# Design review: a nanobody against an IgGFc-binding protein N-terminal domain-containing protein

## The surface and the starting design

The surface the binder covers has two characters. Part of it is strand, where the target shows small and greasy residues such as V3, V5 and A31, with K7 alongside and T65 and L66 on a neighboring stretch. The rest is loop, and more polar: E33 and Q35 on one side, N63 on the other. A binder here has to cover the greasy strands and also satisfy the polar groups at their edge.

The target is an IgGFc-binding protein N-terminal domain-containing protein from the Bacteroidota/Chlorobiota group; the sequence shown may be one domain of it. The binder is a nanobody of 118 residues. Nothing here has been measured: structures and outcomes alike are computed.

Target sequence: MAVVVIKIEQWGNCYHAQDAKVQNNDTVLIATEVQNQQFKIVVPNQDGFFNSSPVITGTVDSNTTLGLGNVTGSGRATKYYTIDPGCEAPPRIIRQS

Starting nanobody sequence: QVQLQESGGGLVQAGGSLRLSCAGSGRTSNIIKMAWFRQAPGKEREFVSSIWLVVDFKVYRDSVKGRFTIARDNAANAVYLQMNSLKPEDTAVYYCAAELLPTLSYYWGQGTQVTVSS

Co-folded model of the target and the binder:
Amino acid sequence: MAVVVIKIEQWGNCYHAQDAKVQNNDTVLIATEVQNQQFKIVVPNQDGFFNSSPVITGTVDSNTTLGLGNVTGSGRATKYYTIDPGCEAPPRIIRQS
Amino acid sequence: QVQLQESGGGLVQAGGSLRLSCAGSGRTSNIIKMAWFRQAPGKEREFVSSIWLVVDFKVYRDSVKGRFTIARDNAANAVYLQMNSLKPEDTAVYYCAAELLPTLSYYWGQGTQVTVSS
Repeated sequence: MAVVVIKIEQWGNCYHAQDAKVQNNDTVLIATEVQNQQFKIVVPNQDGFFNSSPVITGTVDSNTTLGLGNVTGSGRATKYYTIDPGCEAPPRIIRQS
Repeated sequence: QVQLQESGGGLVQAGGSLRLSCAGSGRTSNIIKMAWFRQAPGKEREFVSSIWLVVDFKVYRDSVKGRFTIARDNAANAVYLQMNSLKPEDTAVYYCAAELLPTLSYYWGQGTQVTVSS
């Protein structure tokens, strides 16, 4: 089990996060160092990728962290989520196995 | 249960320096982030700086960047705020806070007074 921190950062003229590689039982958090900017996050979770609500929503800024819960299940899978404001291409969370 | 104790506050002339310390005790293994906030009389509490314990992540309020440095002593479960080039507008009660898994709830210290005279 590890704690994985997804960092929202500026990519050119928009905001994004690198692919997050996770494993079963990892705790996943979303955070940012970007000042004076608040982000709305939506993570679809109807499939139970995390042991959390069927849709995980919240806000993130330089002093506010969003927890997604623990990764559940096995096998490789990809979870797309949204950062608003953010780049057009959605960021990814990848369960390795 | 986590308990936080601040120290290092005091009176200092403008341009001077102070080092605040925050020691955590109790169940500290779930702490993911420690932070400093401050509150001046008649104003709302404001974020100053934070340091993440599980990643190499430091955050500063814009008005303190380059003057304040946050650091952690992992062995001591302590966080320090080195405050240089202090200004009268830095006068406030400084609070230490810790954010814990799994709820991401904050636990707060009782505060330490910093007074910067001109």

Residue numbers simply count along each chain as shown, not by an antibody numbering scheme.

In the starting design, CDR2 lies along the strands. Binder W52 covers target V5, A31 and T65, V54 sits against V3, V55 against V5, F57 against K7, and V59 against E33. CDR3 contributes L101 against T27, L104 against T65 and L66, and a hydrogen bond from E99 to T65. In CDR1, K33 also hydrogen-bonds to T65. Two framework residues help: F47 rests on N63, and the backbone of Y60 hydrogen-bonds to Q35.

Each trial below changes the template, meaning the best design so far, and is compared with it. The starting design is the first template.

## 1. I32→H

This substitution is in CDR1, where binder I32 makes only marginal contact with target L29. Histidine replaces a greasy side chain with a more polar, ring-shaped one.

The variant is a far poorer predicted binder, and the template stays as it is. The model no longer settles on a reliable placement for the nanobody, so there are no new contacts to read. Histidine's polarity may suit this greasy spot badly, but so slight a contact does not account for so large a drop.

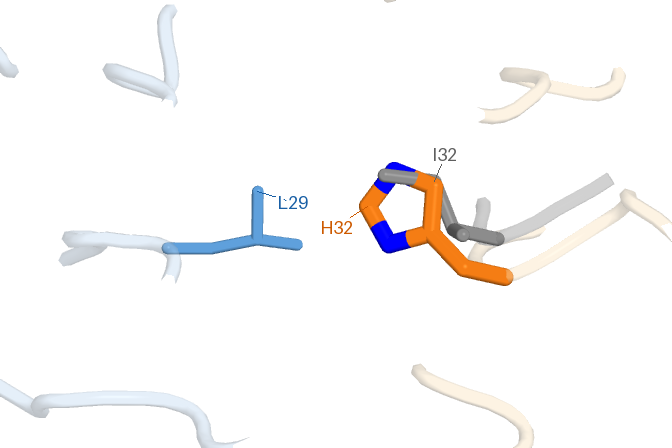
Close-up of I32→H on the binder, old side chain gray and new one orange, with target residue L29 in blue. Dashes in these pictures mark polar contacts in a single prediction; only those that persist from model to model count as bonds in the text.

## 2. L101→R

L101 is in CDR3 and rests against target T27. Arginine is longer and carries a positive charge where leucine is purely greasy.

In the prediction the variant comes out far behind, and the template is kept. No dependable docked arrangement emerges, so arginine cannot be credited with any contact of its own. A plausible reason is that a charged side chain is costly to bury where leucine had offered a greasy surface.

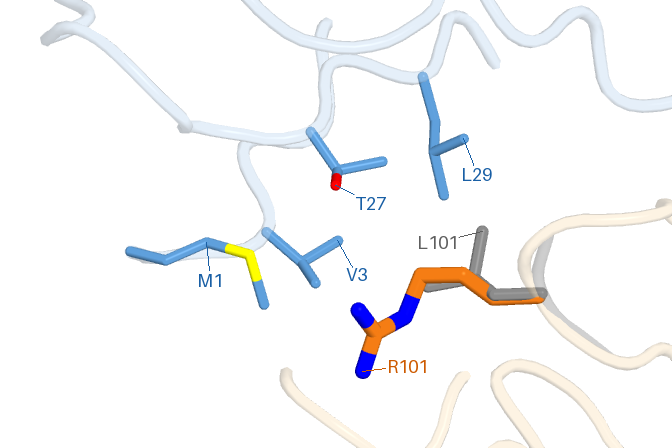
Close-up of L101→R laid onto the earlier design's pose, with target residues M1, V3, T27 and L29.

## 3. F57→W, K58→T and P102→N

Three substitutions arrive together. In CDR2, F57 lies against target K7, and its neighbor K58 has only a faint contact with E33. In CDR3, P102 has no lasting contact with the target.

The triple variant outperforms the template in silico and becomes the new template. W57 now reaches V5 and A31 as well as K7, while T58 touches E33 as faintly as lysine did and N102 remains without a lasting contact. Elsewhere, L101 now rests on L29. Tryptophan's larger aromatic surface probably helps it cover more of the strands, but the three changes were not separated, so none can claim the gain alone.

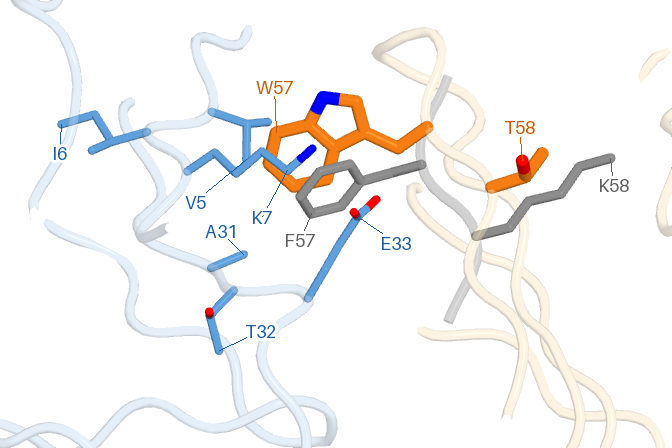
Close-up of F57→W and K58→T, with target residues V5, I6, K7, A31, T32 and E33.

## 4. K33→N, L101→N and L104→P

This trial alters CDR1 and CDR3 at once. In the template, K33 lightly contacts target S62 and T65, L101 rests on L29, and L104 covers L29 and T65. The substitutions shorten a charged side chain, make a greasy one polar, and put a proline into the CDR3 loop.

Predicted binding is much weaker, and the template stands. The interface cannot be placed with any confidence. Losing greasy cover over L29 is a likely contributor, since both leucines meet that residue, but the trial cannot show which of the three changes does the most harm.

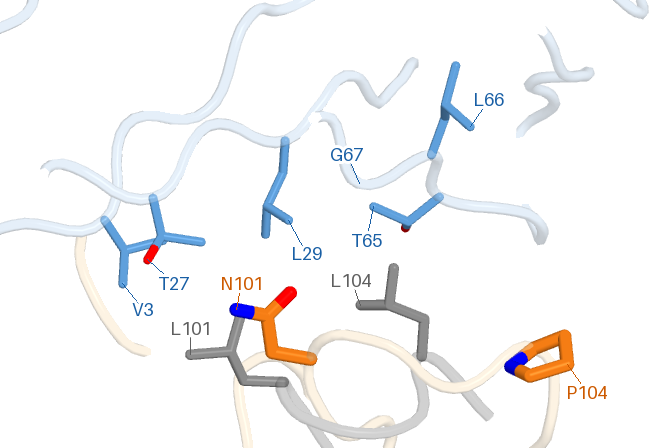
Close-up of L104→P and L101→N laid onto the earlier design's pose, with target residues V3, T27, L29, T65, L66 and G67.

## 5. W52→L, V59→H and L104→T

Here two CDR2 residues and one CDR3 residue change together. W52 covers target V5 and A31, V59 lies against E33, and L104 covers L29 and T65. Leucine is smaller than tryptophan, histidine is more polar than valine, and threonine is smaller and more polar than leucine.

The combination is far inferior by the score, so it is set aside. Again the model finds no trustworthy placement. All three positions touch the target, and the changes trim or polarize the greasy cover at each, which may be why the interface fails; their separate shares remain unknown.

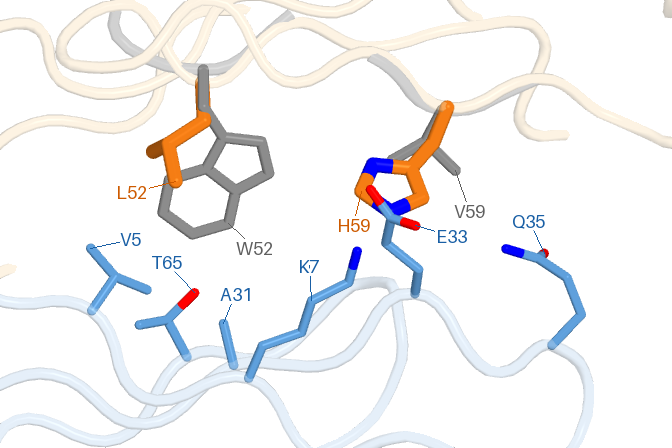
Close-up of V59→H and W52→L laid onto the earlier design's pose, with target residues V5, K7, A31, E33, Q35 and T65.

## 6. S105→G

S105 is in CDR3 and has no stable contact with the target. Glycine removes its small polar side chain.

The variant underperforms the template by a wide margin in silico, and the template is unchanged. The predicted complex loses its definition altogether. The contacts do not explain this, because there were none to lose at this position. Glycine does make a backbone more flexible, so a looser CDR3 is one possible reason.

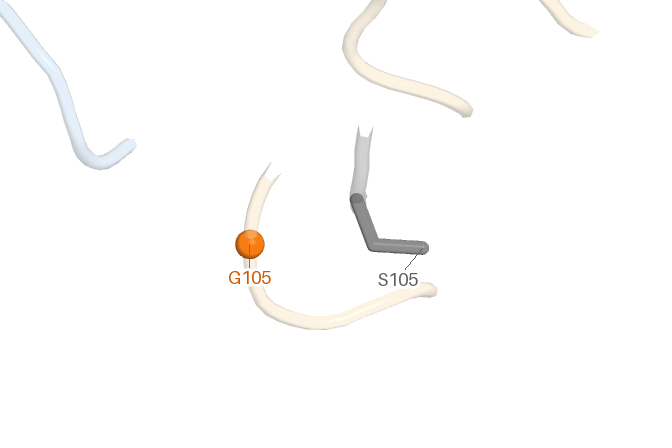
Close-up of S105→G on the binder, with no target residue close enough to be drawn.

## 7. L100→D

L100, also in CDR3, likewise lacks a lasting contact with the target. Aspartate exchanges its greasy side chain for a shorter, negatively charged one.

This variant is a better predicted binder and becomes the new template. D100 itself still makes no stable contact; the changes appear elsewhere. K33 forms a salt bridge with target E33 and a hydrogen bond to the backbone of S62, and S50 hydrogen-bonds to E33. In exchange, W57 gives up its contact with V5. The added polar contacts fit the improvement, though they do not show how a change at position 100 brings them about.

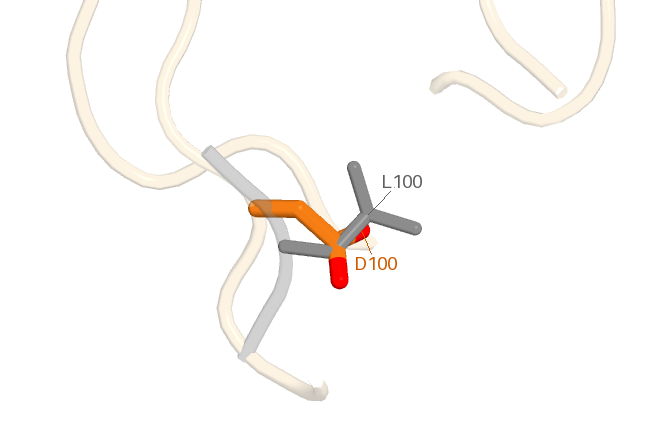
Close-up of L100→D on the binder, with no target residue close enough to be drawn.

## 8. W52→F

In the current template, W52 covers target V5 and A31 and also hydrogen-bonds to E33. Phenylalanine keeps an aromatic ring but is smaller and has no polar group in its side chain.

The variant comes out far behind in the prediction, leaving the template in place. F52 still covers V5 and A31, but the hydrogen bond to E33 is gone, and with it K33's salt bridge and S50's hydrogen bond to the same residue. The likely reason is that phenylalanine supplies the greasy half of tryptophan's role but cannot supply the polar half.

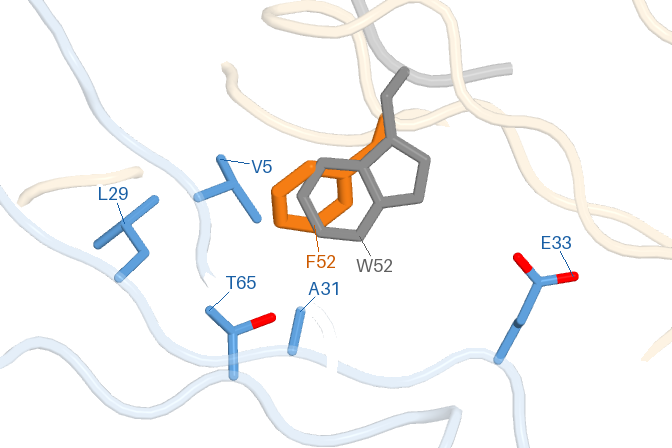
Close-up of W52→F, with target residues V5, L29, A31, E33 and T65.

## 9. Y106→L

Y106, near the end of CDR3, lies against target N63. Leucine is smaller, and it lacks both the aromatic ring and the hydroxyl.

By the score the leucine variant is superior, and it is carried forward as the template. L106 keeps the contact with N63 and adds a hydrogen bond between its backbone and that of N63. Nearby, the backbones of L104 and T65 also pair. A less bulky side chain may let CDR3 settle closer to this edge of the target, which would fit the two new backbone bonds.

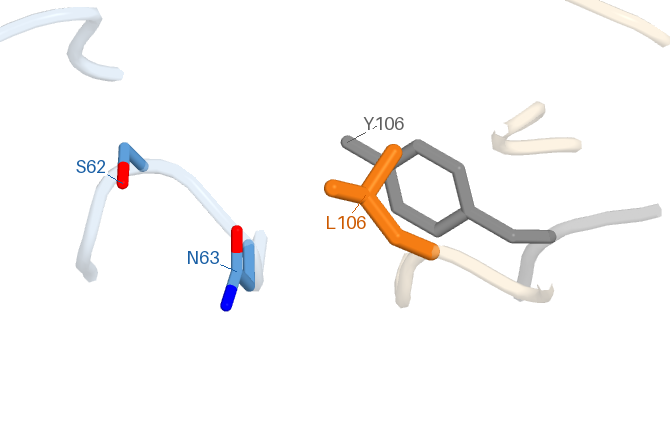
Close-up of Y106→L, with target residues S62 and N63.

## 10. V55→I

V55 is in CDR2 and sits against target V5, one greasy residue on another. Isoleucine is slightly larger and equally greasy.

Predicted binding is essentially unchanged, so the template keeps its valine. I55 makes the same contact with V5. The two side chains are so alike in character that the extra bulk probably neither adds useful cover nor gets in the way.

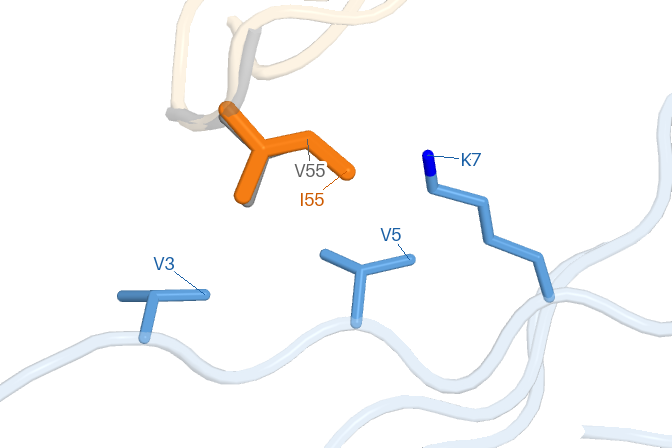
Close-up of V55→I, with target residues V3, V5 and K7.

## 11. S50→I

S50 is in CDR2, and its hydrogen bond to target E33 is part of a small polar cluster with K33 and W52. Isoleucine is bulkier and cannot hydrogen-bond through its side chain.

The result is a far weaker predicted binder, and the template remains. No reliable arrangement of the two chains survives. A greasy side chain facing the charged E33 would leave it with one partner fewer, which is a reasonable explanation for at least part of the loss.

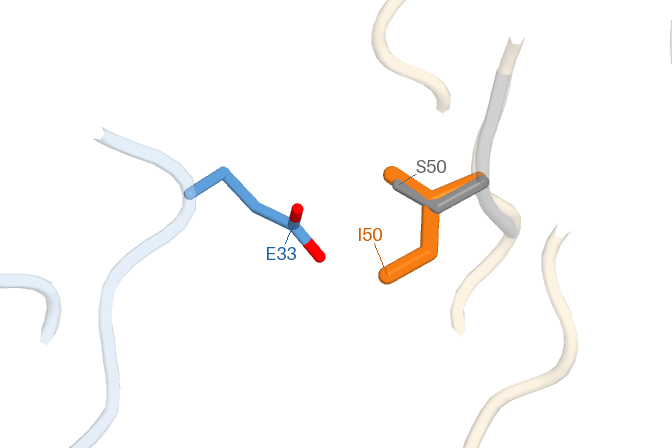
Close-up of S50→I laid onto the earlier design's pose, with target residue E33.

## 12. W57→D

In the present template, W57 spreads over target K7, T32 and E33. Aspartate is much smaller, negatively charged and not aromatic.

In silico the variant falls far below the template, which is retained. The model cannot place the interface dependably. Aspartate might in principle attract K7, but it offers little surface to cover the three residues that tryptophan spans, and that lost cover is the likelier problem.

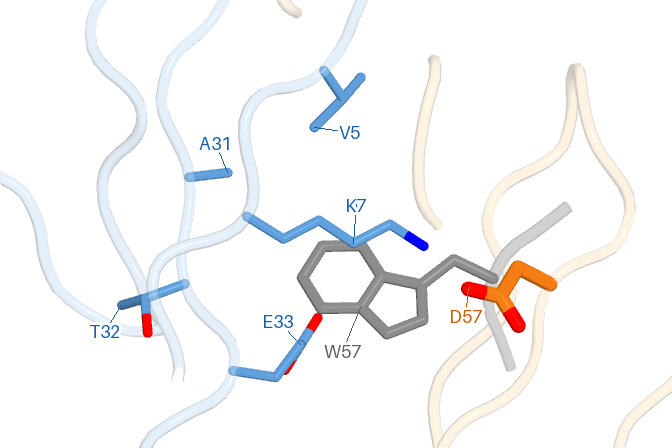
Close-up of W57→D laid onto the earlier design's pose, with target residues V5, K7, A31, T32 and E33.

## 13. S105→D

Position 105 comes up again, now in a template where S105 lightly contacts target N63 and T64. Aspartate is larger than serine and brings a negative charge.

The variant is a poorer predicted binder, by a plain margin, and is not adopted. D105 has no lasting contact with the target, and the backbone hydrogen bond between L104 and T65 disappears. The added charge or size may disturb this part of CDR3, which would fit the loss next door.

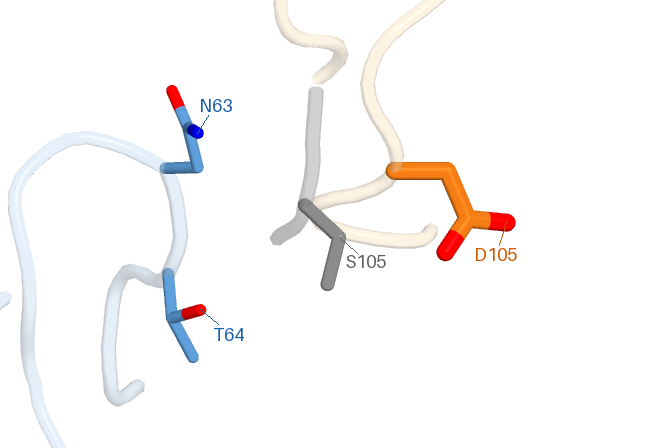
Close-up of S105→D, with target residues N63 and T64.

## 14. L106→R

L106 now lies against target N63 and shares a backbone hydrogen bond with it. Arginine is long and positively charged, with ample capacity for hydrogen bonds.

Even so, the arginine variant is far inferior by the score, and leucine stays in the template. R106 does find partners: it hydrogen-bonds to N63 and to the backbone of S62, and still lies against N63. What vanishes is the backbone pairing of position 106 with N63 and of L104 with T65. The new side-chain bonds probably do not repay that loss.

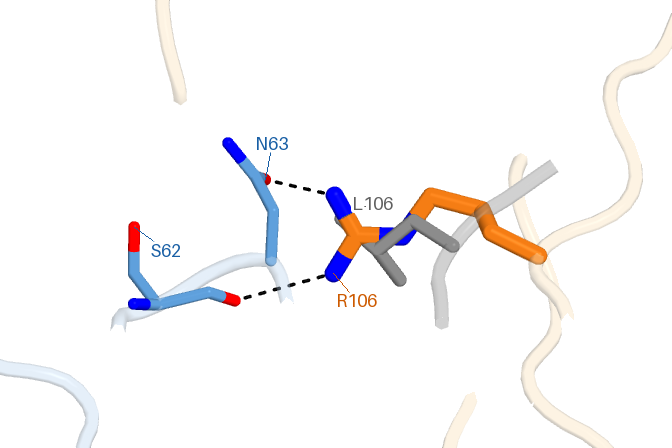
Close-up of L106→R, with target residues S62 and N63.

## 15. K33→F

K33, in CDR1, holds a salt bridge with target E33 and a hydrogen bond to the backbone of S62. Phenylalanine is aromatic and greasy, with no charge.

The prediction puts this variant far behind, so the template is kept. The docked arrangement is no longer well defined. Phenylalanine can replace neither the salt bridge nor the hydrogen bond, and an unanswered charge on E33 is a likely cost.

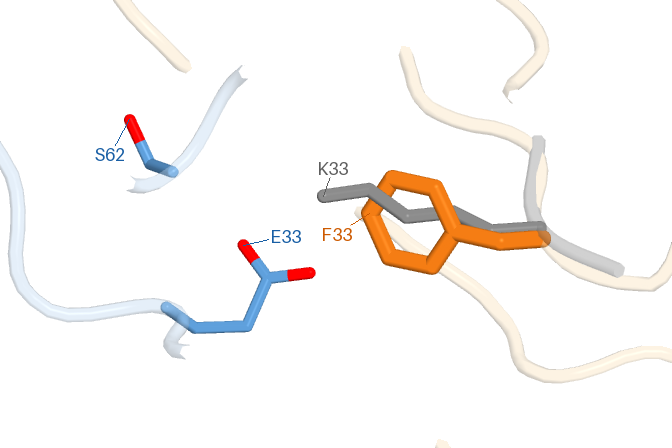
Close-up of K33→F laid onto the earlier design's pose, with target residues E33 and S62.

## 16. W57→Y

W57 covers target K7, T32 and E33. Tyrosine is also aromatic, but it is smaller and carries a hydroxyl.

Predicted binding is far weaker, and the template holds. The model again offers no placement to trust. Tyrosine's smaller surface may cover the three residues less well, yet the size of the drop is hard to explain, since the starting design managed with phenylalanine here.

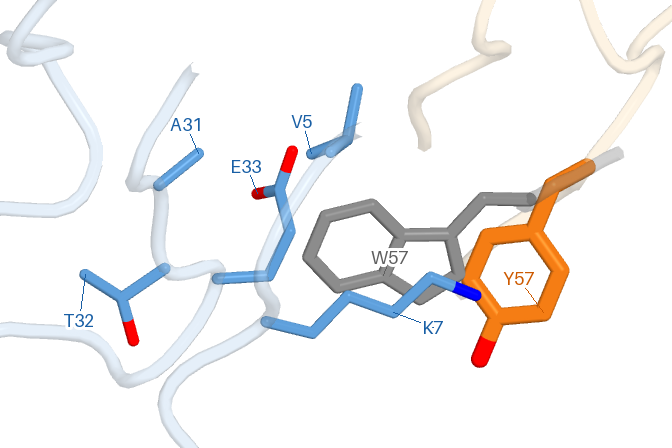
Close-up of W57→Y laid onto the earlier design's pose, with target residues V5, K7, A31, T32 and E33.

## The best design

The overall best is the template set by Y106→L. It differs from the starting design by F57→W, K58→T, P102→N, L100→D and Y106→L, and it is a far better predicted binder, with a confidently modelled interface.

Final nanobody sequence: QVQLQESGGGLVQAGGSLRLSCAGSGRTSNIIKMAWFRQAPGKEREFVSSIWLVVDWTVYRDSVKGRFTIARDNAANAVYLQMNSLKPEDTAVYYCAAEDLNTLSLYWGQGTQVTVSS

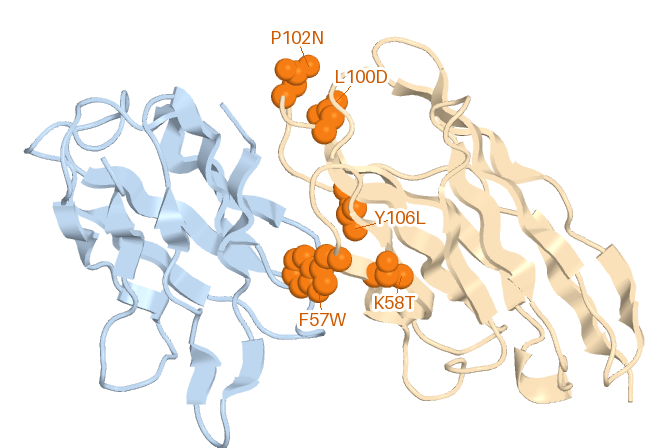
The whole final complex, target pale blue and binder pale orange, with the side chains that differ from the start shown as orange spheres.

## What this target wants from a binder

The predictions favor a binder that combines greasy cover over the strands with a polar cluster around target E33. In the best design, K33, S50 and W52 all bond to E33. Lysine is favored over phenylalanine at 33, and serine over isoleucine at 50. Position 52 wants tryptophan, which covers V5 and A31 while also bonding to E33; phenylalanine manages only the cover.

Position 57 also favors tryptophan, set against K7, T32 and E33. Aspartate and tyrosine both do badly there, though tryptophan's advantage over the original phenylalanine was only seen alongside two other changes. At 55, a greasy side chain against V5 is enough, and valine and isoleucine serve equally.

In CDR3, leucine suits 101, near L29, and arginine does not. Leucine also suits 106, beside N63, better than tyrosine or arginine, apparently because the backbone bonds matter more than extra side-chain reach. L104 looks worth keeping for its contact and backbone bond with T65, but its replacements were only tried in combination.

Some positions matter without obvious contacts. Serine at 105 is favored over glycine and aspartate, isoleucine at 32 over histidine, and aspartate at 100 over leucine. The predictions therefore advise against treating a residue as free to change just because it does not touch the target. They also advise against giving up the bonds to E33, or the backbone pairing with N63 and T65, for a side chain that merely looks able to make new contacts.